# Reading an antibody interface on an FeS cluster biogenesis protein

The starting design is an antibody Fv modelled against an FeS cluster biogenesis domain-containing protein from Lactobacillaceae. Every structure and binding effect described here is computed, not measured.

Target sequence: MKITITDAAKSKIKNRLNGEYKLLLNFDDGVGNYSDVGSCAIGISFDLLAVKPEDNDPAFDDSLDSDLGPIYIKGYSKSYLDQGLKLDVNYNELVLKGDAGMLDGNVALKDER

Starting design: VH: QVQLQESGPGLVAPSQSLSITCTVSGFSLKNYNINWVRQPPGKGLEWLGMIRASGSTAYNSALKSRLSISKDNSKSQVFLKMNSLHTDDTARYYCARQFLSFLLYWGQGTTLTVSS VL: DIVLTQSPASLSASVGETVTITCRASGNIGVDLAWYQQKQGKSPQLLVYYVDRLKDGVPSRFSGSGSGTQYSLKINSLQPDDFGSYYCQHGEFNSVTFGGGTKLEIK

In silico complex, binder last:
């Protein structure tokens, strides 16, 4: 599965993050090290996380191909992802889109290193 | 620590096939893209192709018909195969681990000489 | 595919001088440009990524700049260890492209 990252999104990521990291697209559902325990999102909610390259959260067991390399995901979160995935910027926020439209209008970019 | 090390046959006759192995340590191949780059003596760098964390591949369009990249995640090995060698394939061959769209960690390279 | 044209192909300079190497892209490449240094007999090493971001441990006398299709690597106060070859690089989803290289020699 592929995700397209627009030039605007690449610039936003560049401006927020320095040094070495790997990227997670976190379905914020209360599972894993980077979601609130006991949180259960009613709608689709994603974060883009920078973690240490050596980080190994077992919840993130799959990945998306991108021109920024792999973006790691919780494999079961694929059921909430669409074809034609795109990470873009709208109104100064990262947004996640698919072929069917907006998946998340506010993807938080967080440095979890 | 992240390490990559290339190993290959050193000397191969024209028209034969090449197989070079990149052995990695300090990280899991299932999580990173690996690129192959070569450098003929006294010349610049030429990208050959990549294998992604997912196992999908991409190749230099000029060489695509002769190249195959595969990997074995459990052995921490990436394989470069090239068919129909000719003397212009004489070069130092590198594997490198990708960070974003850039090549951050490189092996020391292995030299291939194609000569009768 | 994007083509990167580096200039000059070779350059002679003295220790202490300031030099600039340029990389021109055949189309807009945005922030996806890196610079590598390669010393004789060694593997290439990443110097600058994201146009202007120095890799950790790279001296601040190195700097990258540019946008769109025109990019530069500047080396202030050249040191003996700076002589070697320099390459620009752009990466896309299905391809990686290098410039032709610039050989920096002691005058």
């Amino acid at each position: 599965m592929k995700i397209t990252i627009t030039d605007a999104a690449k610039s936003k990521i560049k401006n927020r993050l320095n040094g070495e990291y790997k990227l997670l697209l976190n379905f914020d559902d209360g599972v894993g090290n980077y979601s609130d325990v006991g949180s259960c999102a009613i709608g689709i909610s994603f974060d883009l996380l920078a973690v240490k390259p050596e980080d190994n959260d077992p919840a993130f067991d799959d990945s998306l191909d991108s021109d920024l390399g792999p973006i790691y995901i919780k494999g079961y979160s694929k059921s909430y992802l669409d074809q034609g995935l795109k990470l873009d910027v709208n109104y100064n926020e990262l947004v996640l889109k698919g072929d069917a439209g907006m998946l998340d209008g506010n993807v938080a970019l967080k440095d979890e290193r | 620590q992240v390490q990559l090390q290339e190993s290959g046959p050193g000397l191969v006759a024209p028209s034969q096939s090449l197989s070079i192995t990149c052995t990695v340590s300090g990280f899991s191949l299932k999580n990173y893209n690996i690129n192959w780059v070569r450098q003929p003596p006294g010349k610049g760098l030429e990208w050959l192709g990549m294998i992604r964390a997912s196992g999908s591949t991409a190749y230099n369009s000029a060489l695509k018909s002769r190249l195959s990249i595969s990997k074995d995640n459990s052995k921490s090995q990436v394989f470069l195969k090239m068919n129909s060698l000719h003397t212009d394939d004489t070069a130092r061959y590198y594997c490198a681990r990708q960070f974003l769209s850039f090549l951050l960690y490189w092996g020391q390279g292995t030299t291939l000489t194609v000569s009768s | 595919d994007i083509v990167l044209t580096q200039s000059p192909a070779s350059l002679s300079a003295s220790v202490g001088e300031t030099v600039t190497i340029t990389c021109r892209a055949s189309g807009n490449i945005g922030v996806d440009l890196a610079w590598y240094q390669q010393k004789q007999g060694k593997s290439p090493q990443l110097l600058v990524y994201y146009v202007d971001r120095l890799k950790d441990g790279v001296p601040s006398r190195f700097s990258g700049s540019g946008s769109g299709t025109q990019y530069s690597l500047k080396i202030n106060s050249l040191q003996p260890d700076d002589f070697g070859s320099y390459y620009c690089q752009h990466g896309e989803f299905n391809s990686v492209t290098f410039g032709g290289g610039t050989k920096l020699e002691i005058k």

Numbering runs sequentially along each chain. H: and L: mark the antibody's heavy and light chains, and unprefixed residues belong to the target.

The heavy chain's CDR-H1 lies by Tyr72 and Pro53, CDR-H2 meets Asp65 and Pro70, and CDR-H3 covers the loop residues Glu20, Tyr21 and Leu68. The light chain's CDR-L1 and CDR-L2 face a helix bearing Lys10 and Lys14, while CDR-L3 rests on Lys2 and the stretch from Asp65 to Asp67. Each mutant is built from and compared with the working design, the best so far.

## H:Arg52Tyr, L:Asp52Trp and L:Phe93Asn

Are these three mutations worth making? Probably not; binding is predicted to fall sharply. In the working design, H:Arg52 lies against Asp65, L:Asp52 forms a salt bridge with Lys14, and L:Phe93 covers Lys2, Asp65, Ser66 and Asp67. The mutant has no reliable pose. Losing complementary charges and a broad ring could each matter, but their effects cannot be separated.

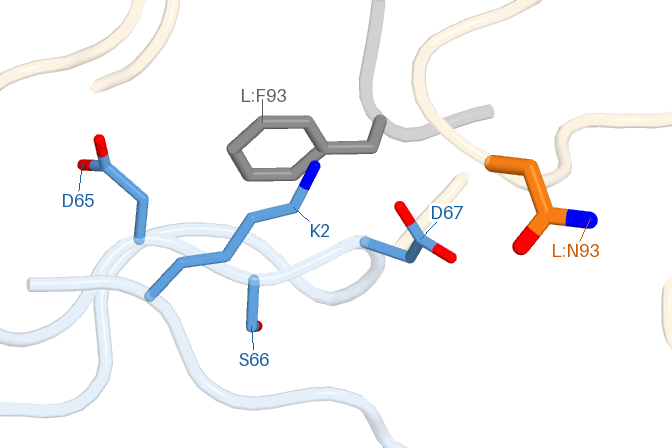
L:Phe93Asn beside Lys2, Asp65, Ser66 and Asp67, with the old side chain gray, the new one orange and target residues blue. Here and below, any dashes link polar atoms that lie close in one sampled model; the description keeps to bonds found in a majority of the models.

## H:Phe99Leu

Put plainly, does H:Phe99Leu help or harm binding? It is predicted to harm it greatly. The CDR-H3 phenylalanine rests on Glu20 and Tyr21, and with leucine the complex cannot be placed with confidence. Both side chains are hydrophobic, so ring size or flatness probably matters here.

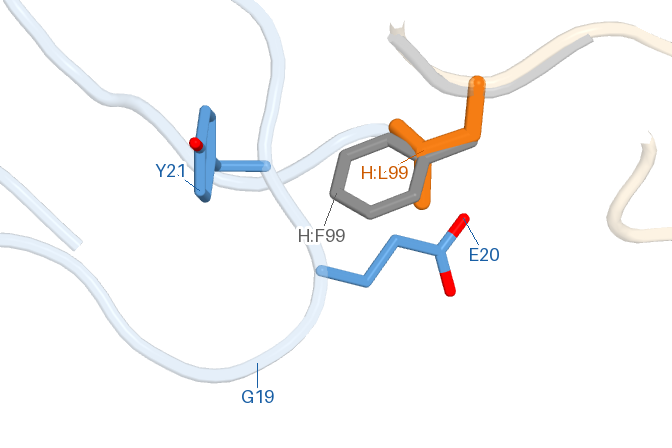
H:Phe99Leu overlaid on the earlier design's pose, near Gly19, Glu20 and Tyr21.

## H:Asn31Tyr and L:Tyr50Gln

Would you rate this pair positive, negative or null for affinity? Strongly negative, by prediction. H:Asn31 touches Tyr72 and L:Tyr50 touches Lys14, each adding a backbone hydrogen bond. No dependable pose emerges for the mutant. Added bulk by Tyr72 or the loss of a ring against the lysine could be responsible.

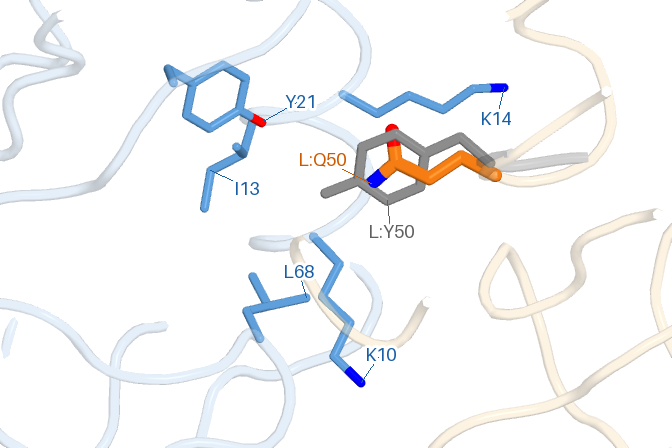
L:Tyr50Gln overlaid on the earlier design's pose, near Lys10, Lys14, Tyr21 and Leu68.

## H:Asn31Ser and H:Asn33Asp

Are these CDR-H1 mutations harmful or helpful? Helpful, in the model. H:Ser31 keeps the packing and backbone hydrogen bond with Tyr72. H:Asp33, like the asparagine, only grazes Gly69 and Pro70, and now Ser66 too. Elsewhere, L:Asp32 comes near the like-charged Asp7. These contacts do not explain the gain, but both mutations enter the working design.

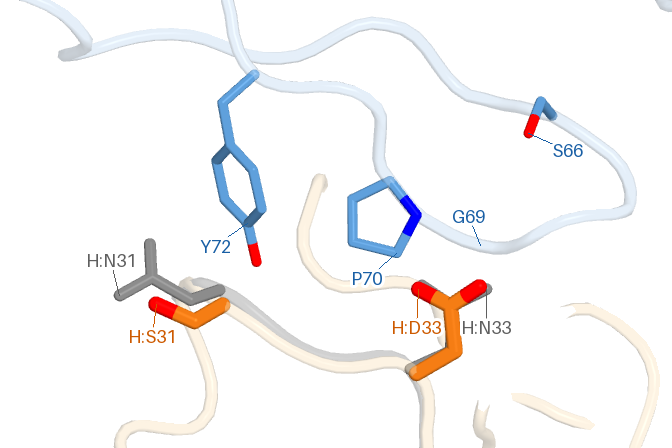
H:Asn31Ser and H:Asn33Asp with Ser66, Gly69, Pro70 and Tyr72.

## H:Tyr32Pro, H:Asp33Ser and H:Phe99Tyr

Say we engineer these three in: gain, loss or no real change? A large predicted loss. Proline gives up H:Tyr32's hydrogen bond to the Pro53 backbone, and H:Ser33 makes no lasting contact. H:Tyr99 bonds to the Gly19 backbone but leaves Tyr21. Packing also disappears between H:Ser31 and Tyr72, and from H:Leu104 and H:Tyr105 onto Glu20. Proline may distort CDR-H1, though no mutation is tested alone.

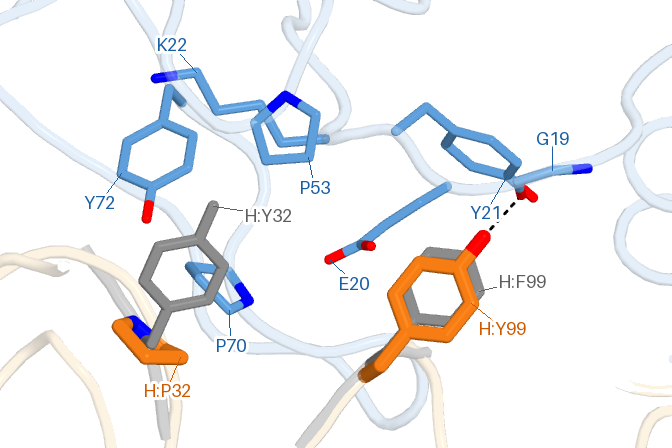
H:Phe99Tyr and H:Tyr32Pro with Gly19, Glu20, Tyr21, Pro53, Pro70 and Tyr72.

## H:Ser54Asp

Is H:Ser54Asp worth trying? Probably not; a steep drop in binding is expected. The CDR-H2 serine hydrogen-bonds to Asp65, whereas aspartate makes no stable contact. H:Ser56 loses its own bond to Asp65, and L:Phe93 leaves Asp67. Replacing a hydroxyl donor with a negative charge likely pushes the loop away from this acidic patch.

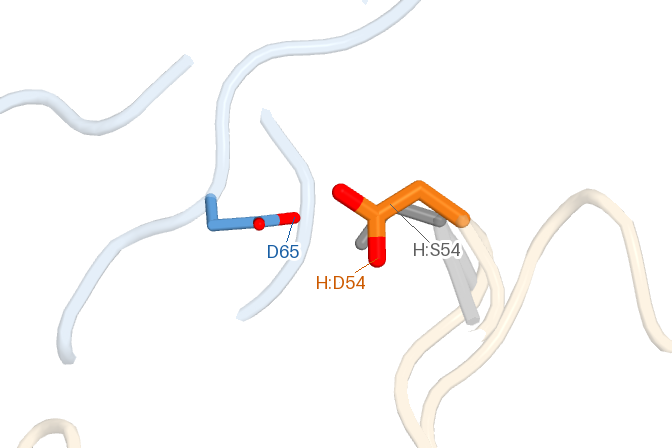
H:Ser54Asp beside Asp65.

## H:Ser31Asn and H:Tyr32Ser

Do these two help binding or harm it? Neither, really, as computed. The restored asparagine holds Tyr72 just as serine does, while H:Ser32 drops the hydrogen bond to Pro53. That bond appears dispensable, and the working design stays as it is.

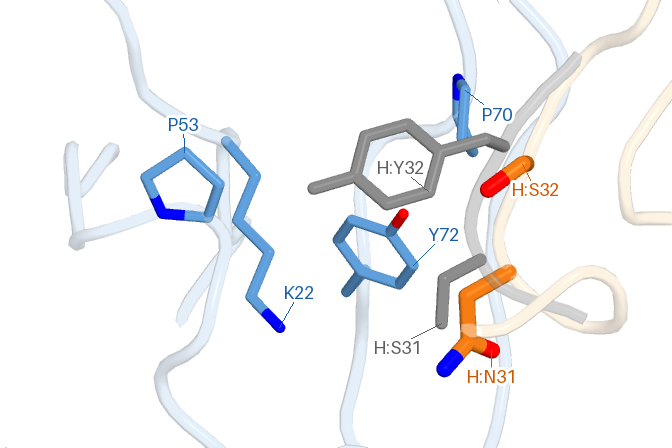
H:Ser31Asn and H:Tyr32Ser near Lys22, Pro53, Pro70 and Tyr72.

## H:Leu100Ile, H:Tyr105Lys and L:Asp32Gly

How would you rate this trio for affinity? Negative, the prediction says. Isoleucine preserves the packing on Tyr21 and Leu68. H:Lys105 gives up tyrosine's packing and hydrogen bond with Glu20 without forming a salt bridge. Glycine removes L:Asp32's salt bridge to Lys10, along with its unfavorable proximity to Asp7 and Asp67. The lost contacts are plausible causes, though their shares are unknown.

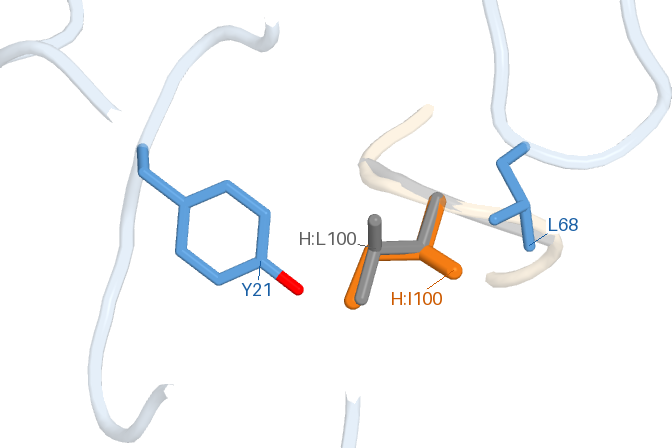
H:Leu100Ile against Tyr21 and Leu68.

## L:Arg53Asn

Is L:Arg53Asn harmful or helpful? Helpful, according to the prediction. The CDR-L2 arginine bonds to the backbones of Lys14 and Leu17 and both touches and bonds to Asn18. Asparagine simply hydrogen-bonds to Lys14 and Asn18. The benefit may come from removing a long, positive side chain next to Lys14. This mutant becomes the working design.

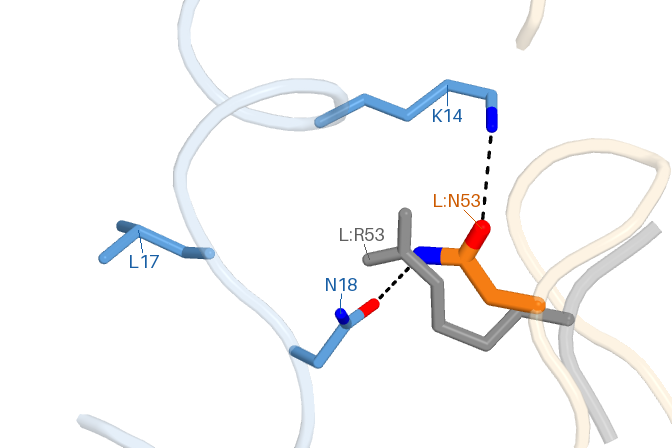
L:Arg53Asn with Lys14, Leu17 and Asn18.

## H:Leu100Glu

Suppose we introduce H:Leu100Glu: gain, loss or little change? A large computed loss. Leucine nestles against Tyr21 and Leu68. Glutamate still touches Leu68 and hydrogen-bonds to Tyr21, but the pose shifts, costing H:Ser31's packing on Tyr72, H:Tyr32's bond to Pro53 and H:Tyr105's packing on Glu20. One hydrogen bond probably cannot pay for placing a charge in this hydrophobic spot.

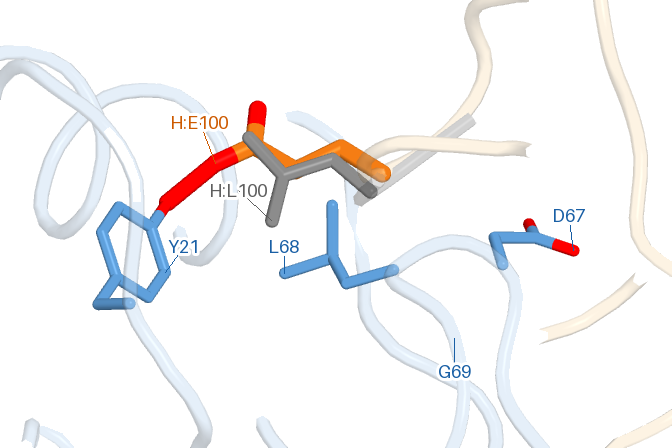
H:Leu100Glu among Tyr21, Asp67, Leu68 and Gly69.

## H:Ser56Asp and H:Ser101Asn

Is this pair worth having? Probably not; binding is predicted to fall. H:Ser56's hydrogen bond to Asp65 gives way to two negative charges side by side. H:Asn101, in CDR-H3, only brushes Asp67 and Leu68 as serine does, plus Lys10. Repulsion from Asp65 is the likelier cause, echoing H:Ser54Asp.

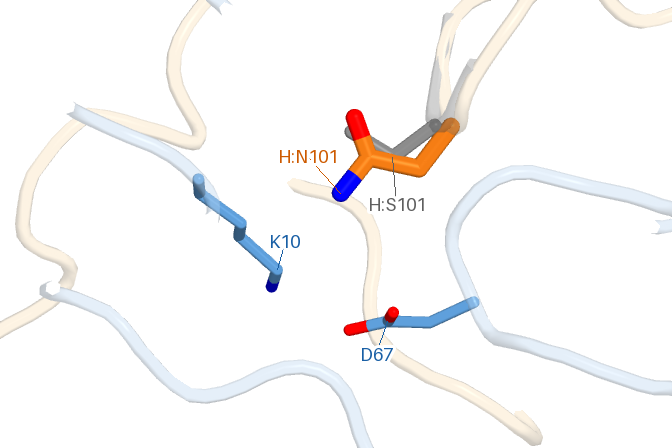
H:Ser101Asn near Lys10 and Asp67.

## L:Asp52Leu

Plainly, does L:Asp52Leu help or harm? It harms predicted binding severely. Leucine can lie against Lys14 but cannot replace aspartate's salt bridge, and L:Asn53 loses its hydrogen bond to the same lysine. This position seems to need a partner for the lysine's charge.

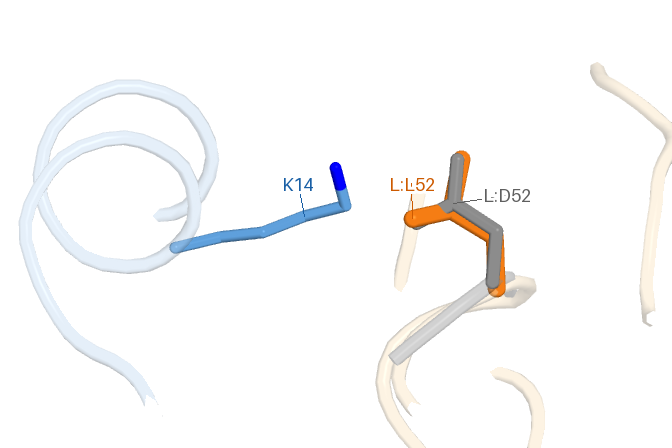
L:Asp52Leu beside Lys14.

## H:Phe99Trp, L:Gly30Ser and L:Tyr50Phe

Do these three rate as positive, negative or null? Positive for predicted affinity. Tryptophan keeps Glu20 and Tyr21, extends onto Gly19 and hydrogen-bonds to the Tyr21 backbone, as its larger ring and NH donor allow. L:Ser30 touches Asp7, where glycine had no lasting contact. L:Phe50 stays on Lys14, now with a backbone hydrogen bond, and reaches Leu68. L:Asp32 also moves clear of Asp7. The credit belongs to the set, and all three join the working design.

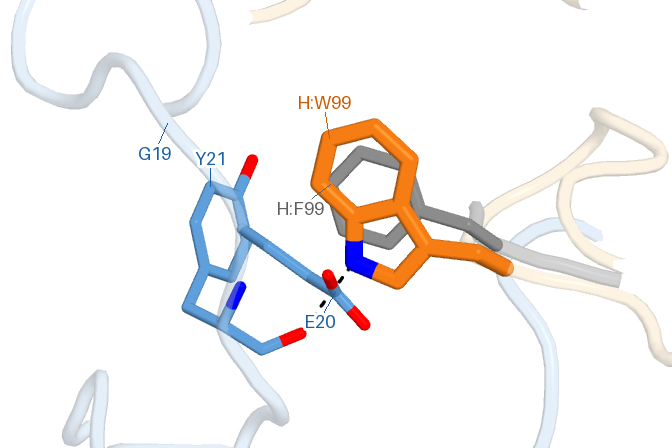
H:Phe99Trp against Gly19, Glu20 and Tyr21.

## H:Ser31Gly, H:Tyr32Ser and H:Asp33Asn

Is this version of CDR-H1 harmful or helpful? Neither, going by the model. Glycine keeps the backbone hydrogen bond to Tyr72 but not the packing, H:Ser32 lets go of Pro53, and H:Asn33 remains marginal. H:Arg97's salt bridge to Glu20 also disappears. These side-chain contacts seem to contribute little, and the mutations are not kept.

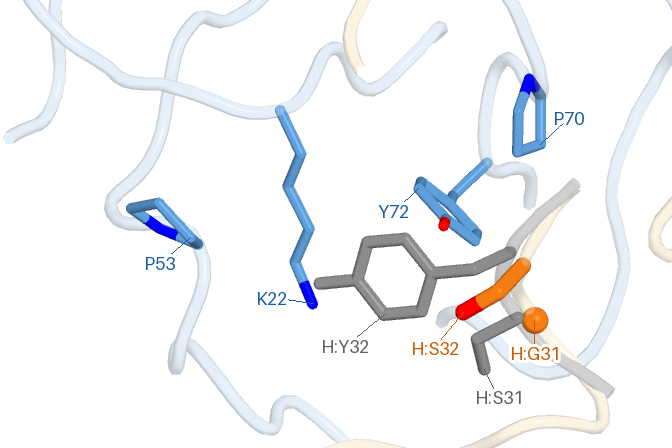
H:Ser31Gly and H:Tyr32Ser near Lys22, Pro53, Pro70 and Tyr72.

## L:Ser30Lys and L:Asn53Ala

Say we build in both: gain, loss or no real change? No real change is expected. Lysine touches Asp7 as serine does, forming no salt bridge, and L:Asp32 again approaches Asp7. Alanine forfeits the hydrogen bond to Lys14. Unless the effects cancel, this suggests L:Arg53Asn helps mainly by removing arginine. The working design is unchanged.

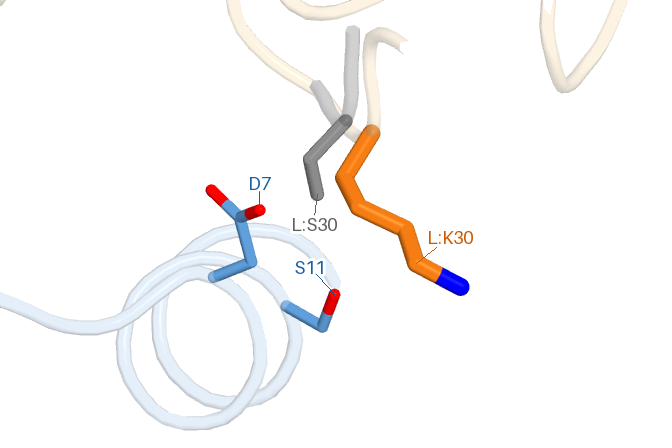
L:Ser30Lys near Asp7 and Ser11.

## H:Tyr105Ile

Is H:Tyr105Ile worth it? Not for binding; no change is predicted. Isoleucine abandons tyrosine's packing and hydrogen bond with Glu20. H:Arg97 loses its salt bridge there, and H:Ser31 its packing on Tyr72. However, L:Lys55 now pairs with Glu20, which may compensate. The working design keeps its tyrosine.

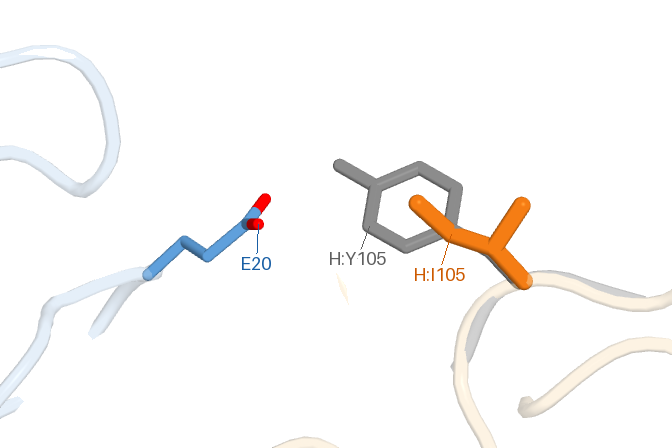
H:Tyr105Ile beside Glu20.

## H:Trp99Ser and L:Phe93Leu

Do these two help or harm? They do great harm to modelled binding. Serine barely reaches Glu20 and Tyr21, losing tryptophan's broad coverage and its bond to the Tyr21 backbone. L:Leu93 retains Asp65 and Ser66 but not Lys2 or Asp67. Either could matter, though H:Phe99Leu already points to a need for a ring at H:99.

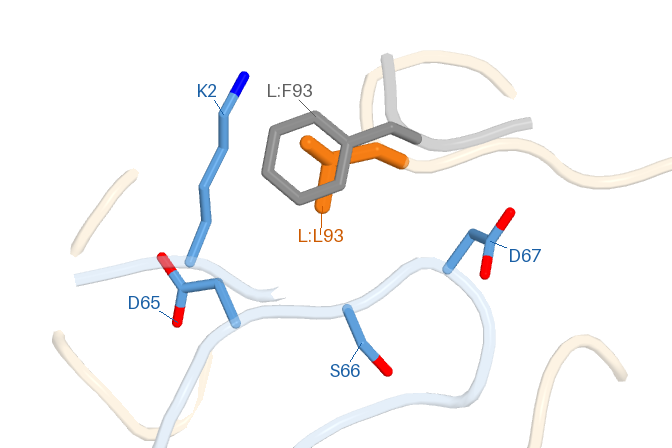
L:Phe93Leu with Lys2, Asp65, Ser66 and Asp67.

## L:Ser30Gly, L:Asp32Ser and L:Phe50Tyr

Are these light-chain mutations positive, negative or null? Strongly negative for predicted affinity. Glycine leaves Asp7, and L:Ser32 loses the packing and salt bridge with Lys10. Tyrosine keeps phenylalanine's contacts and adds a bond to the Leu68 backbone. The pose shifts: H:Ser31 leaves Tyr72, and H:Tyr32 trades its Pro53 hydrogen bond for one to the Glu54 backbone, packing on both residues. Since earlier working designs carry L:Gly30 and L:Tyr50, the lost Lys10 salt bridge is the leading suspect.

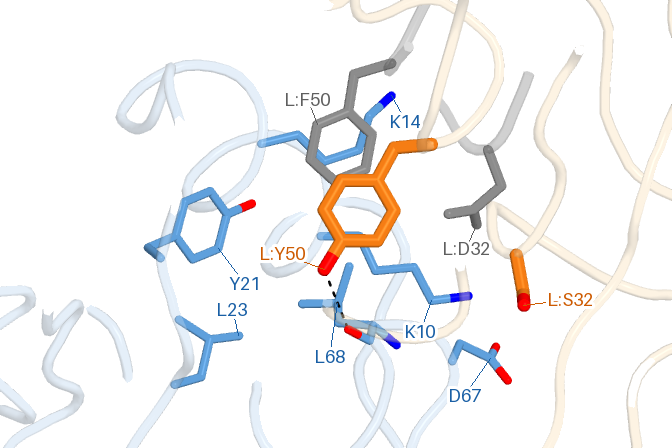
L:Phe50Tyr and L:Asp32Ser near Lys10, Lys14, Tyr21, Asp67 and Leu68.

## The resulting design

The best design overall carries H:Asn31Ser, H:Asn33Asp, H:Phe99Trp, L:Gly30Ser, L:Tyr50Phe and L:Arg53Asn. It is predicted to bind far better than the starting design, with a confidently modelled interface.

Its sequence: VH: QVQLQESGPGLVAPSQSLSITCTVSGFSLKSYDINWVRQPPGKGLEWLGMIRASGSTAYNSALKSRLSISKDNSKSQVFLKMNSLHTDDTARYYCARQWLSFLLYWGQGTTLTVSS VL: DIVLTQSPASLSASVGETVTITCRASGNISVDLAWYQQKQGKSPQLLVYFVDNLKDGVPSRFSGSGSGTQYSLKINSLQPDDFGSYYCQHGEFNSVTFGGGTKLEIK

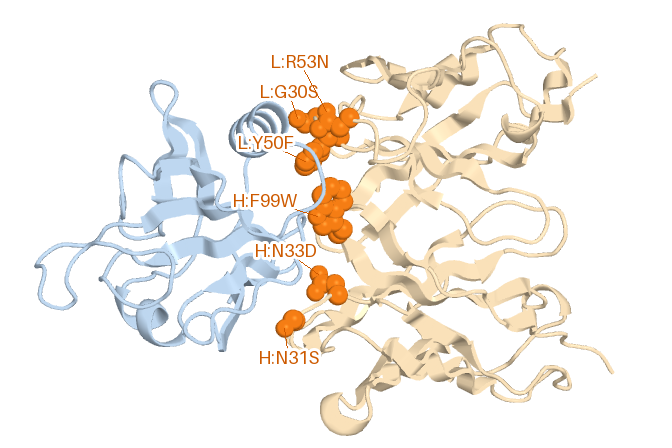
The whole final complex, with the target pale blue, the binder pale orange and side chains that differ from the start as orange spheres.

## What this target wants

Around Glu20, Tyr21 and Leu68, the predictions favor a large aromatic at H:99, with tryptophan in the best design, and a hydrophobic side chain at H:100. Along the helix, they favor aspartate at L:52 for Lys14 and asparagine over arginine at L:53. Asp65 is best met by neutral hydroxyls at H:54 and H:56.

Evidence from combined mutations also supports keeping L:Asp32 against Lys10, a ring at L:50 against Lys14, and L:Phe93 over Lys2 and Asp65 to Asp67. The CDR-H1 side chains, H:105 and L:30 appear more flexible in what they accept, although proline at H:32 and tyrosine at H:31 occur only in mutants that fare badly.

The predictions argue against acids beside Asp65, a negative charge at H:100, a smaller side chain at H:99, and removing the aspartates that pair with Lys10 and Lys14.